Substitutions in an antibody Fv against a SitI3 family protein

The target was a SitI3 family protein from Nostocales, possibly a single domain of it: MALSYGLELETDLSPKQVLQILAQKLDLKWQQETLHGSGVMINSHIEDADDQLLFAEKFAYQPSVLVGFRVNPNQDFEQGMRTMIRSCMDLLTQIKGNAVLLFNYETLVFQRINHELIFNQEMCEPWIQAEMTNLNLPYKLQSLVSPFL

The starting Fv, numbered sequentially along each chain: VH: DVQLQESGPSLVKPSQTLSLTCSVTGDSKNIVDWSWIRKFPGNRLEYMGYVDDFGWTFYNPSLKSRISITRDTSKNQYYLDLNSVTTEDTATYYCANTFFYYWGQGTLVTVSA VL: DIVLTQSPATLSVTPGNSVSLSCRASQSAGLLLHWYQQKSHESPRLLIKAVSYRLSGIPSRFSGSGSGTDFTLSINSVETEDFGMYFCQQGKGALMTFGGGTKLEIK

This is the structural model for those sequences.
Amino acid sequence: MALSYGLELETDLSPKQVLQILAQKLDLKWQQETLHGSGVMINSHIEDADDQLLFAEKFAYQPSVLVGFRVNPNQDFEQGMRTMIRSCMDLLTQIKGNAVLLFNYETLVFQRINHELIFNQEMCEPWIQAEMTNLNLPYKLQSLVSPFL
Amino acid sequence: DVQLQESGPSLVKPSQTLSLTCSVTGDSKNIVDWSWIRKFPGNRLEYMGYVDDFGWTFYNPSLKSRISITRDTSKNQYYLDLNSVTTEDTATYYCANTFFYYWGQGTLVTVSA
Amino acid sequence: DIVLTQSPATLSVTPGNSVSLSCRASQSAGLLLHWYQQKSHESPRLLIKAVSYRLSGIPSRFSGSGSGTDFTLSINSVETEDFGMYFCQQGKGALMTFGGGTKLEIK
């Protein structure tokens, strides 16, 4: 199944500037306005005004940029998933605003609110924990409610 | 709301191609992936595959040499082609969105000489 | 592939009694385990998403629980309209798979 993840960023950067951060540090290649890695395609868009209001209600911030990840279930699936997580962490290291990652735009994977990164415990697989350890990035594990379910 | 309706033949002969259409009506602009699922006699469900708005497909490996799932976005229609059918392909065929919030009513296809 | 094994295959119950339906995954499904009801001559109906999130319009007598590889659908005080097939489905693997189903029937 094609897996869709959305990173909802609070930032003054444009969608293109956000993708340029990823292109500098990861083995990703441009195809027009998208980035492609092994098993993954990454795009970015200005956040829709209606969705900004929903996030204000549920998370107390308004994202300005949506970064979309499409992970290929047929080819390089595990590498695509790892690249998606690494891309998110690279962006969070360089962009200081609030952020939320949703699976299928409904299931909460992690949030960073007021500089505190919390992974949803039931969505945080051992391989993700290993990636966070390899990156030496602090985070907490908690069971989080997915408010869009 | 979104509504899905399967259409196609109810009887197909062995060795022929089973071809079905899923017609989607209502507000479907936020739904990007469309799946086919079948239920065999005896109530076993099998996920067959999907097609998405980016042209990516996924097919169940057990079917990959025989299955094709395509779309016509201008008609808001999605298609299943299953080649070289046998009596073991007799089932009720459903279309659904990939996260299965919306299902069609199902169409029984019998493969018989 | 993630194989889902549902037990029992058939569950006979008198209305008013409570039941639990089991779904076991061959490897962890995380939160991506969902439950469906299918009554005779109807399409499957999503009951519970992400282990425990009951959809709008689903009676509160239905609940889901579990984690990792072991999941349970509970029906408190079964009503006559609840008889039919129940399926679990995982969405973590590249190939989505369904359990073999539990038939809930009147005793």

All structures and binding effects described here were predicted by computation, not measured.

1. The first round combined heavy-chain Asp33Glu with light-chain Gly30Tyr, Leu32Asn and Tyr53Thr. On the target, Asp33 had formed a salt bridge with Arg70, Gly30 had grazed Glu122, Leu32 had rested on Phe103 and Met123, and Tyr53 had touched Ser146 and Leu149. This form was predicted to grip the target less tightly, and the starting design remained the baseline. No reliable pose emerged, although lost hydrophobic packing was one possible cause.

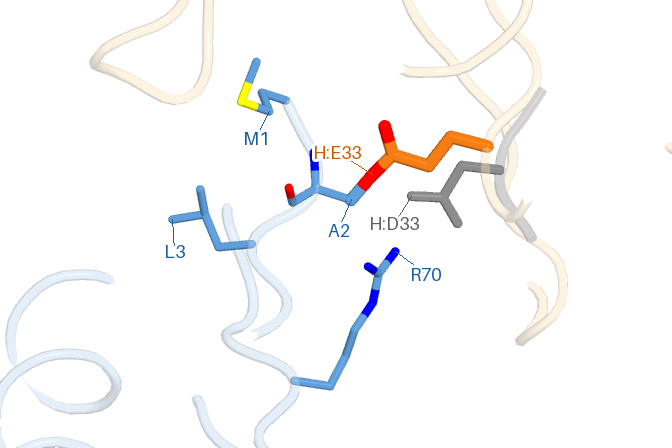
Heavy-chain Asp33Glu near target Met1, Ala2 and Arg70, with the old side chain gray, the new one orange and target residues blue. Throughout, dashed lines are the polar contacts of just the one model drawn; the text goes by what most predictions agree on, which may be fewer bonds.

2. Heavy-chain Trp56Tyr and Tyr101Arg were joined by light-chain Tyr53Met and Met96Phe. Trp56 had covered target Met41, Arg70, Val71 and Asn72, Tyr101 had hydrogen-bonded to target Glu106, and Tyr53 and Met96 had met the target's tail and Met1, respectively. The substitutions left a much weaker predicted binder and were dropped. With several contacts altered and no dependable pose, the cause could not be assigned.

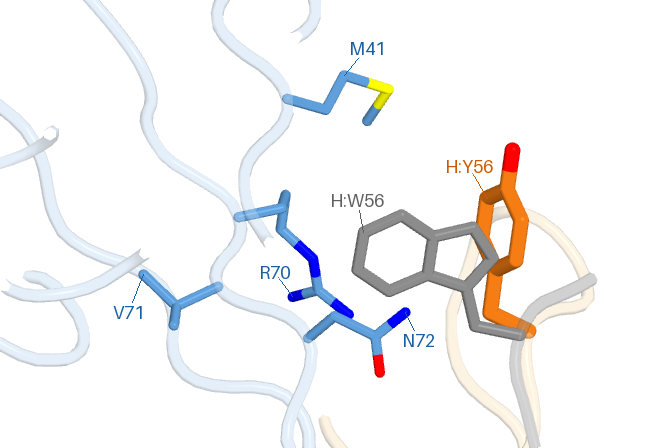
Heavy-chain Trp56Tyr, laid onto the earlier pose, with target Met41, Arg70, Val71 and Asn72.

3. This round made heavy-chain Asp33Ser, Asp52Glu and Phe58Thr and light-chain Ala94Gly. Both aspartates had paired with target Arg70, while Phe58 and Ala94 had shared target Pro73. The target was predicted to find this variant a far looser partner, and the baseline stood. Its placement was uncertain, but disturbing both of the arginine's acidic partners while trimming the cover on the proline may have been costly.

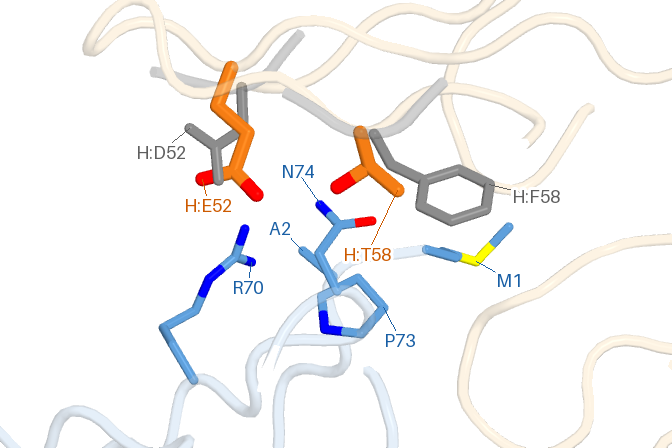
Heavy-chain Asp52Glu and Phe58Thr, laid onto the earlier pose, with target Arg70, Pro73 and Asn74.

4. Light-chain Leu31Asn and Ala94Val came next. Leu31 in CDR-L1 had lain against helical Glu122 and Met123 of the target, and Ala94 had made a backbone hydrogen bond with target Met1. The variant showed a large loss in predicted affinity and was set aside. No trustworthy pose resulted. A polar amide plausibly suited the methionine poorly, though the branched valine could also have been responsible.

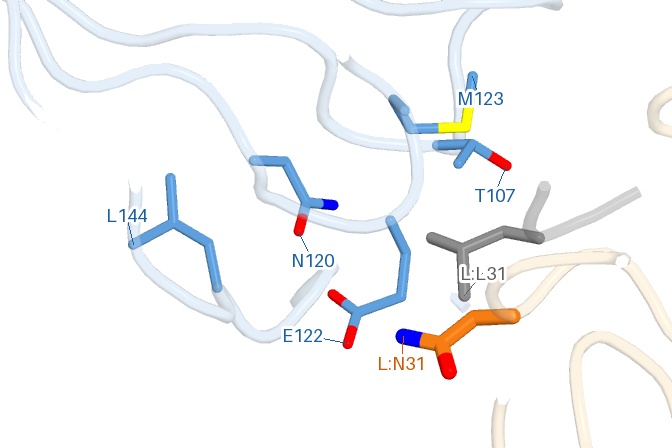
Light-chain Leu31Asn with target Thr107, Asn120, Glu122 and Met123.

5. Light-chain Tyr53Leu was tried alone. This CDR-L2 tyrosine had packed against target Ser146 and Leu149 and hydrogen-bonded to the serine's backbone. The leucine form was predicted to grip far less tightly and was not kept. Leucine offered no polar group to the target's tail, which may have mattered, but without a reliable pose this did not establish a need for tyrosine itself.

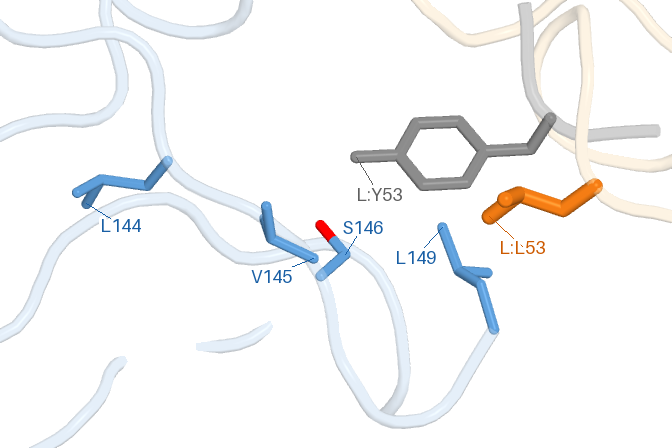
Light-chain Tyr53Leu with target Leu144, Val145, Ser146 and Leu149.

6. Heavy-chain Val32Ile was paired with heavy-chain Phe54Tyr. Val32 had only brushed target Arg70, whereas Phe54 in CDR-H2 had packed on target Met41 and Arg70. The pair left a stronger predicted binder, which became the baseline. Ile32 lightly touched target Ser4 as well as Arg70, Tyr54 kept only Met41, and light-chain Ala94 eased off target Pro73. These contacts did not explain the gain.

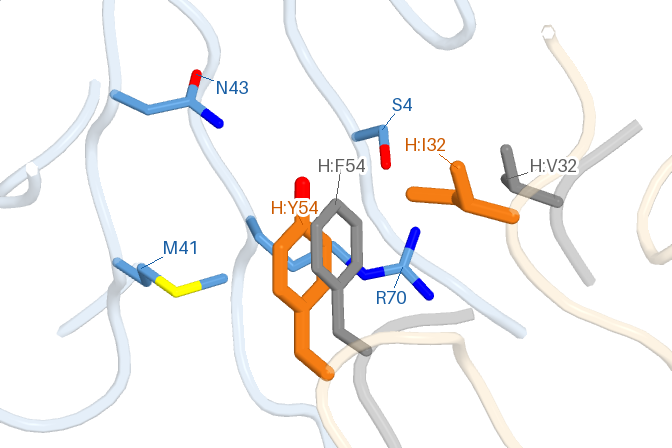
Heavy-chain Phe54Tyr and Val32Ile with target Ser4, Met41, Asn43 and Arg70.

7. Light-chain Ala94Tyr enlarged a CDR-L3 residue that now barely reached target Met1 and Pro73. The target was predicted to find an essentially unchanged partner, so alanine stayed. The tyrosine merely skimmed target Met1, Pro73 and Asn74, although heavy-chain Phe58 gained contact with Met1. The extra bulk apparently found little to pack against.

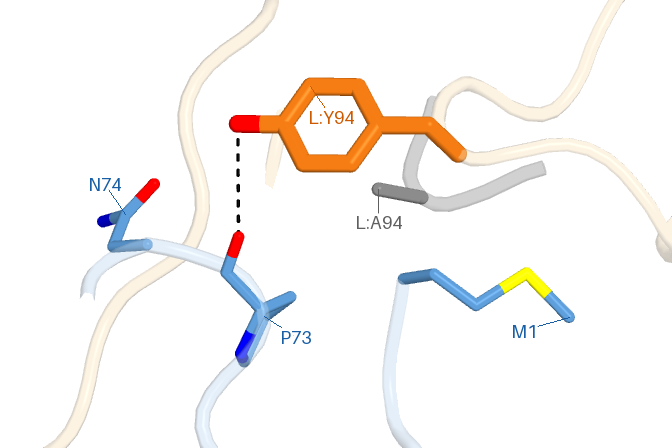
Light-chain Ala94Tyr with target Met1, Pro73 and Asn74.

8. Heavy-chain Thr57Leu and Phe58Trp altered neighbors in CDR-H2. Thr57 had bonded through its backbone to target Asn74, and Phe58 had packed on target Pro73 and Asn74. The binder showed a loss in predicted affinity, and both were discarded. Leu57 preserved the backbone bond, while Trp58 kept the packing and added a hydrogen bond to Asn74, so the contacts gave no reason for the decline.

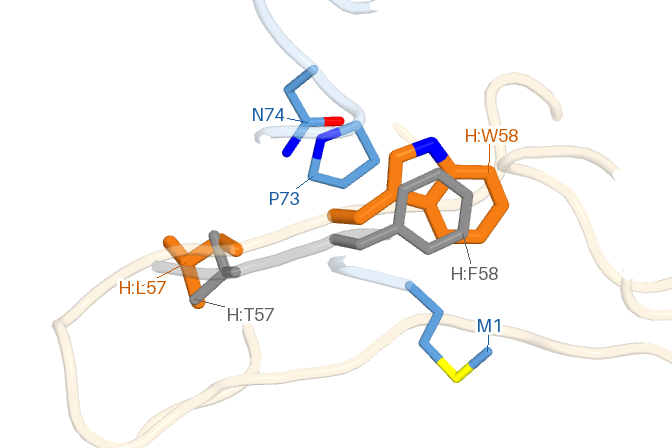
Heavy-chain Phe58Trp and Thr57Leu with target Met1, Pro73 and Asn74.

9. Heavy-chain Tyr54Leu accompanied light-chain Ala94Pro. Tyr54 had rested on target Met41, and Ala94 had been at the fringe of target Met1 and Pro73. This form was predicted to grip far more tightly and became the baseline. Leu54 packed on target Met41 and Arg70, and Pro94 on target Pro73 and Phe77. Heavy-chain Asp53 gained a salt bridge to Arg70, while heavy-chain Asp33 gave up its own and moved against target Met1. Proline may have stiffened CDR-L3 while supplying a compact nonpolar surface, but neither substitution was isolated.

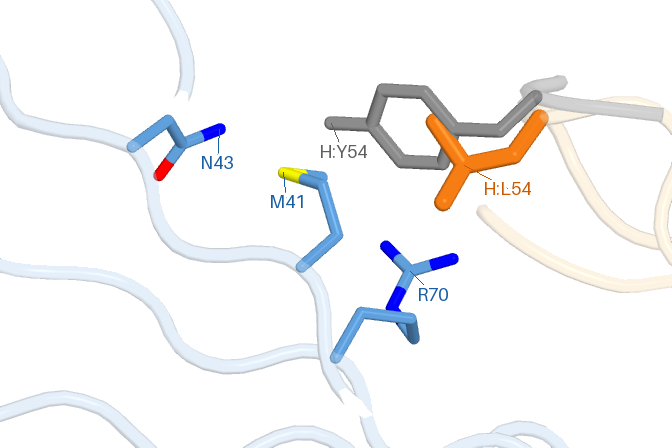
Heavy-chain Tyr54Leu with target Met41, Asn43 and Arg70.

10. The heavy chain received Ile32Val, Leu54Pro, Phe58Tyr and Tyr101Ile. The old residues had contacted, in order, target Ala2, Met41 with Arg70, Pro73, and Glu106. The set left a much weaker predicted binder and was rejected. Val32 shifted to target Arg70 and Tyr58 added target Asn74, but Pro54 lost Arg70, Ile101 made no lasting contact, and the heavy-chain Asp53 salt bridge disappeared. The loss of polar pairing at both Arg70 and Glu106 probably contributed.

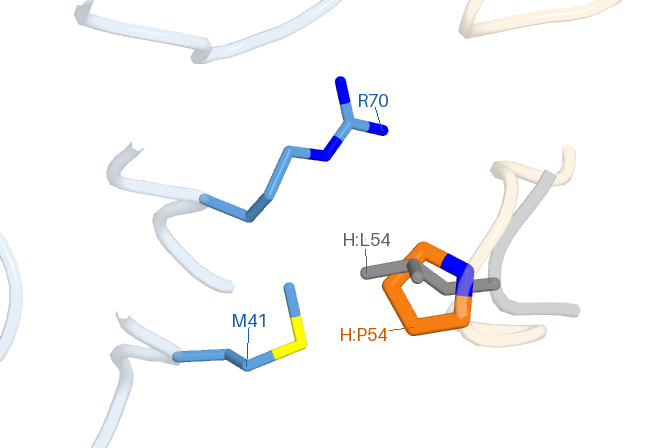
Heavy-chain Leu54Pro with target Met41 and Arg70.

11. Heavy-chain Tyr50Arg and Phe99Tyr replaced rings that had packed on target Met1, Ala2 and Pro73, and on target Asn104, respectively. The target was predicted to find this a looser partner, and the baseline held. Tyr99 touched target Met1 and Asn104, but Arg50 barely reached Pro73, and heavy-chain Trp56 lost target Met41. A flexible, charged side chain was probably a poor cover for the nonpolar patch beneath Tyr50.

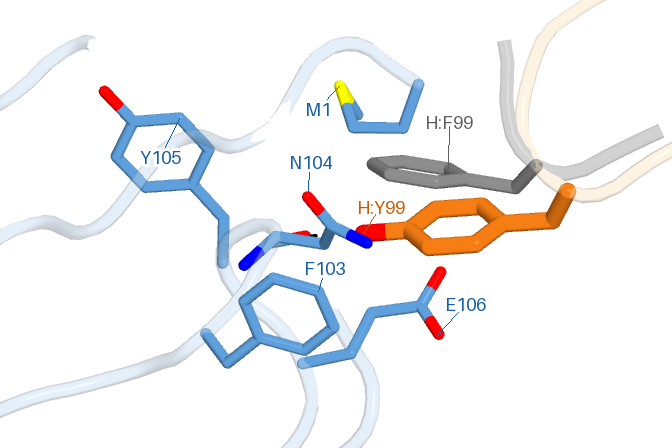
Heavy-chain Phe99Tyr with target Met1, Phe103, Asn104, Tyr105 and Glu106.

12. Heavy-chain Thr98Gly removed a CDR-H3 side chain that by then had no consistent contact with the target. The binder showed a gain in predicted affinity and became the baseline. Glycine made no steady contact either, but neighboring heavy-chain Phe99 now reached target Tyr105. The benefit was presumably indirect, with added room or backbone freedom letting the loop settle.

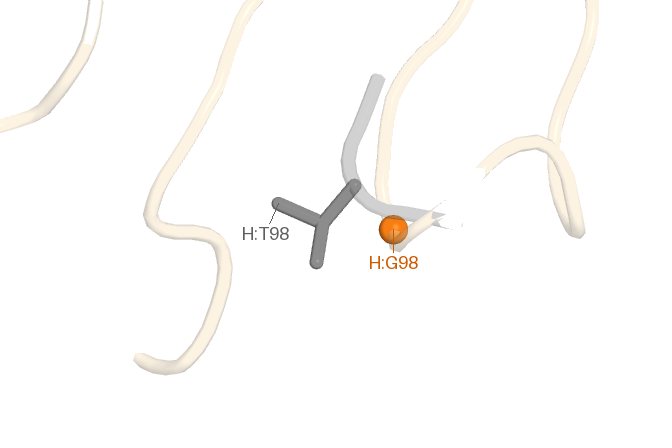
Heavy-chain Thr98Gly, with no target residue near enough to be drawn.

13. Heavy-chain Leu54Tyr was combined with light-chain Tyr53Asn. Leu54 had packed on target Met41 and Arg70, and Tyr53 had held target Ser146 and Leu149. This form was predicted to grip about as tightly as the baseline, which was retained. Tyr54 kept both contacts and hydrogen-bonded to target Asn43, while Asn53 kept only Leu149. Either both changes were nearly neutral or their effects cancelled.

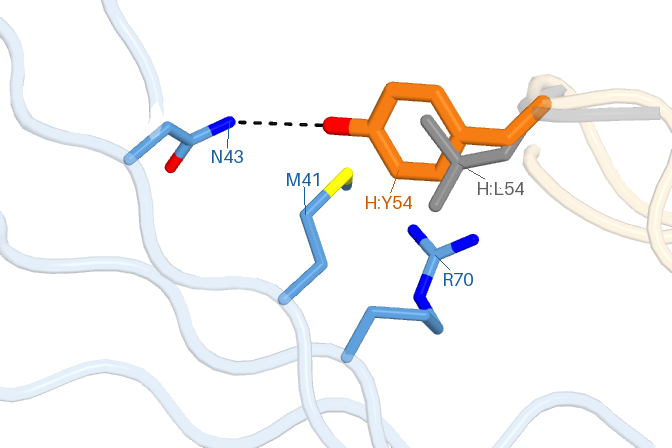
Heavy-chain Leu54Tyr with target Met41, Asn43 and Arg70.

14. Heavy-chain Leu54Tyr returned with heavy-chain Phe99Gly and light-chain Tyr53His and Gly93Gln. Leu54 and Tyr53 started from the same contacts as before, Phe99 had touched target Met1, Asn104 and Tyr105, and Gly93 had no steady partner. The set left a roughly equal predicted binder and was not adopted. Tyr54 preserved the packing, His53 moved to target Phe148, Gln93 stayed unengaged, and Gly99 only grazed Met1. The Phe99 ring thus seemed less important than its contacts suggested.

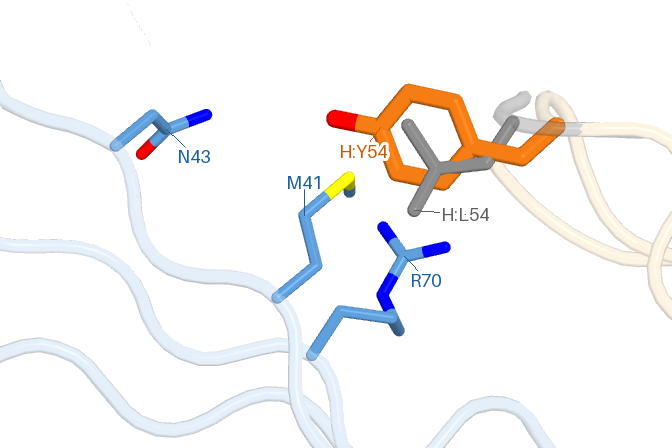
Heavy-chain Leu54Tyr with target Met41, Asn43 and Arg70.

15. Light-chain Leu31Pro and Tyr53His changed residues that had met target Glu122 and Met123, and target Ser146 and Leu149. The target was predicted to find a looser partner, so the baseline stayed. Pro31 kept its contacts and added target Thr107, His53 turned to target Phe148, and light-chain Lys49 lost Leu149. Since the same histidine had been tolerated in round 14, proline's constraint on CDR-L1 was the likelier, though unproven, cause.

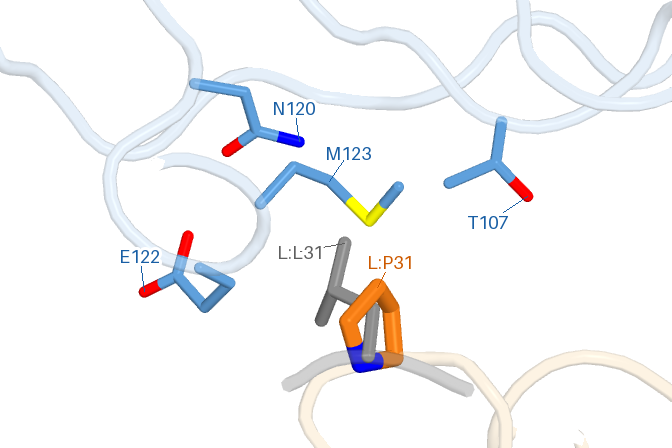
Light-chain Leu31Pro with target Thr107, Asn120, Glu122 and Met123.

16. Heavy-chain Trp34Tyr and Phe99Gly were made with light-chain Tyr53Asn and Gly91Thr. Trp34 had no steady target contact, Phe99 had packed on target Met1, Asn104 and Tyr105, Tyr53 had held the target's tail, and Gly91 had brushed target Phe103. The binder showed a gain in predicted affinity, and all four were carried forward. Thr91 packed on Met1, Gly99 skimmed Met1 and Asn104, Asn53 rested on target Leu149, and Tyr34 remained out of contact. Threonine may have filled space beside the methionine, but its share could not be separated.

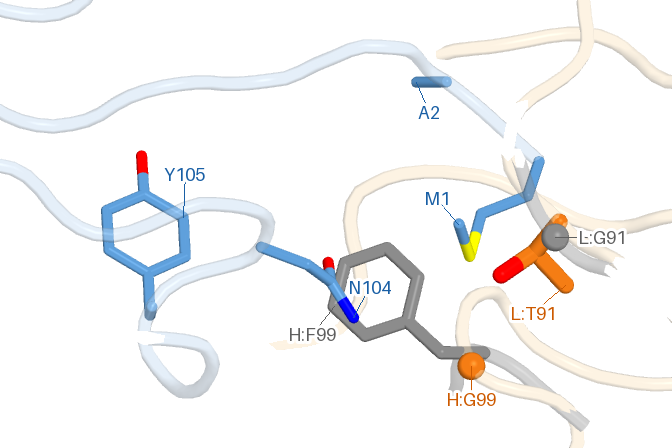
Heavy-chain Phe99Gly and light-chain Gly91Thr with target Met1, Ala2, Asn104 and Tyr105.

17. Heavy-chain Ser35Asn, Tyr50Phe and Phe58Gln were combined with light-chain Leu31Arg. On the target, Ser35 had grazed Met1, Tyr50 had covered Met1, Ala2 and Pro73, Phe58 had touched Pro73, and Leu31 had lain on Glu122 and Met123. This form was predicted to grip far less tightly and was discarded. Asn35 hydrogen-bonded to the Met1 backbone, Phe50 kept its packing, and Gln58 added target Asn74. However, Arg31 lost Met123 and light-chain Met96 lost Met1, suggesting that reduced nonpolar packing outweighed the new bond.

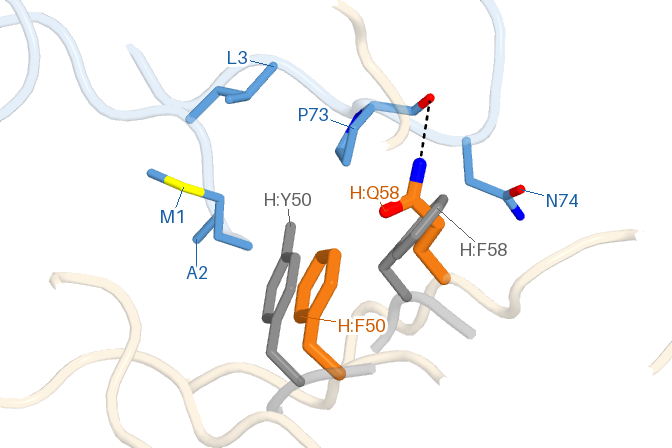
Heavy-chain Tyr50Phe and Phe58Gln with target Met1, Ala2, Pro73 and Asn74.

The best design came from round 16 and was predicted, with a confidently modelled interface, to bind far better than the start. It carried heavy-chain Val32Ile, Trp34Tyr, Phe54Leu, Thr98Gly and Phe99Gly and light-chain Tyr53Asn, Gly91Thr and Ala94Pro.

Its sequence was: VH: DVQLQESGPSLVKPSQTLSLTCSVTGDSKNIIDYSWIRKFPGNRLEYMGYVDDLGWTFYNPSLKSRISITRDTSKNQYYLDLNSVTTEDTATYYCANGGFYYWGQGTLVTVSA VL: DIVLTQSPATLSVTPGNSVSLSCRASQSAGLLLHWYQQKSHESPRLLIKAVSNRLSGIPSRFSGSGSGTDFTLSINSVETEDFGMYFCQQTKGPLMTFGGGTKLEIK

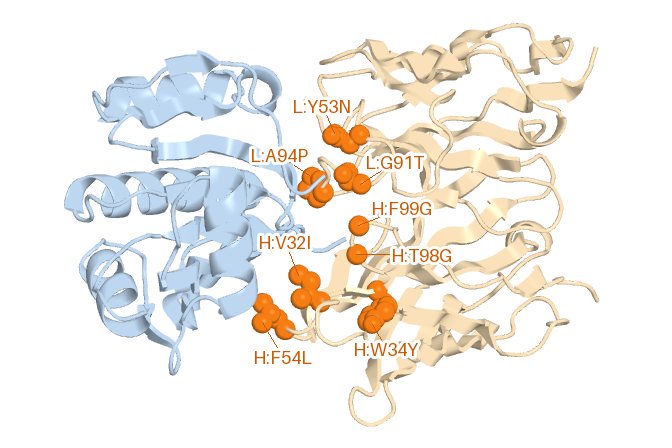
The whole final complex, with the target pale blue, the binder pale orange and side chains that differ from the start as orange spheres.

The predictions favored close packing around target Met1, supplied by heavy-chain Asp33, Tyr50 and Phe100 and light-chain Thr91 and Met96. Target Met41 and Arg70 were suited by heavy-chain Trp56 and a leucine or tyrosine at heavy-chain 54, with heavy-chain Asp52 and Asp53 balancing the arginine's charge. Target Pro73 and Phe77 took nonpolar rings, heavy-chain Phe58 on the former and light-chain Pro94 on both. Target Met123 was covered by light-chain Leu31 and Leu32. The target's acidic residues called for hydrogen-bond donors or positive charges: heavy-chain Tyr101 and light-chain Lys49 at Glu106, and light-chain Lys92 at Glu125. Glycine was favored at heavy-chain 98 and accommodated at 99.

The predictions argued against leucine at light-chain 53, at least in the starting design, whereas asparagine there was compatible with the best one. Every variant that replaced light-chain Leu31 or heavy-chain Tyr50, Phe58 or Tyr101 fared worse, although always alongside other substitutions. Added bulk or an extra hydrogen bond did not by itself ensure a gain in predicted affinity.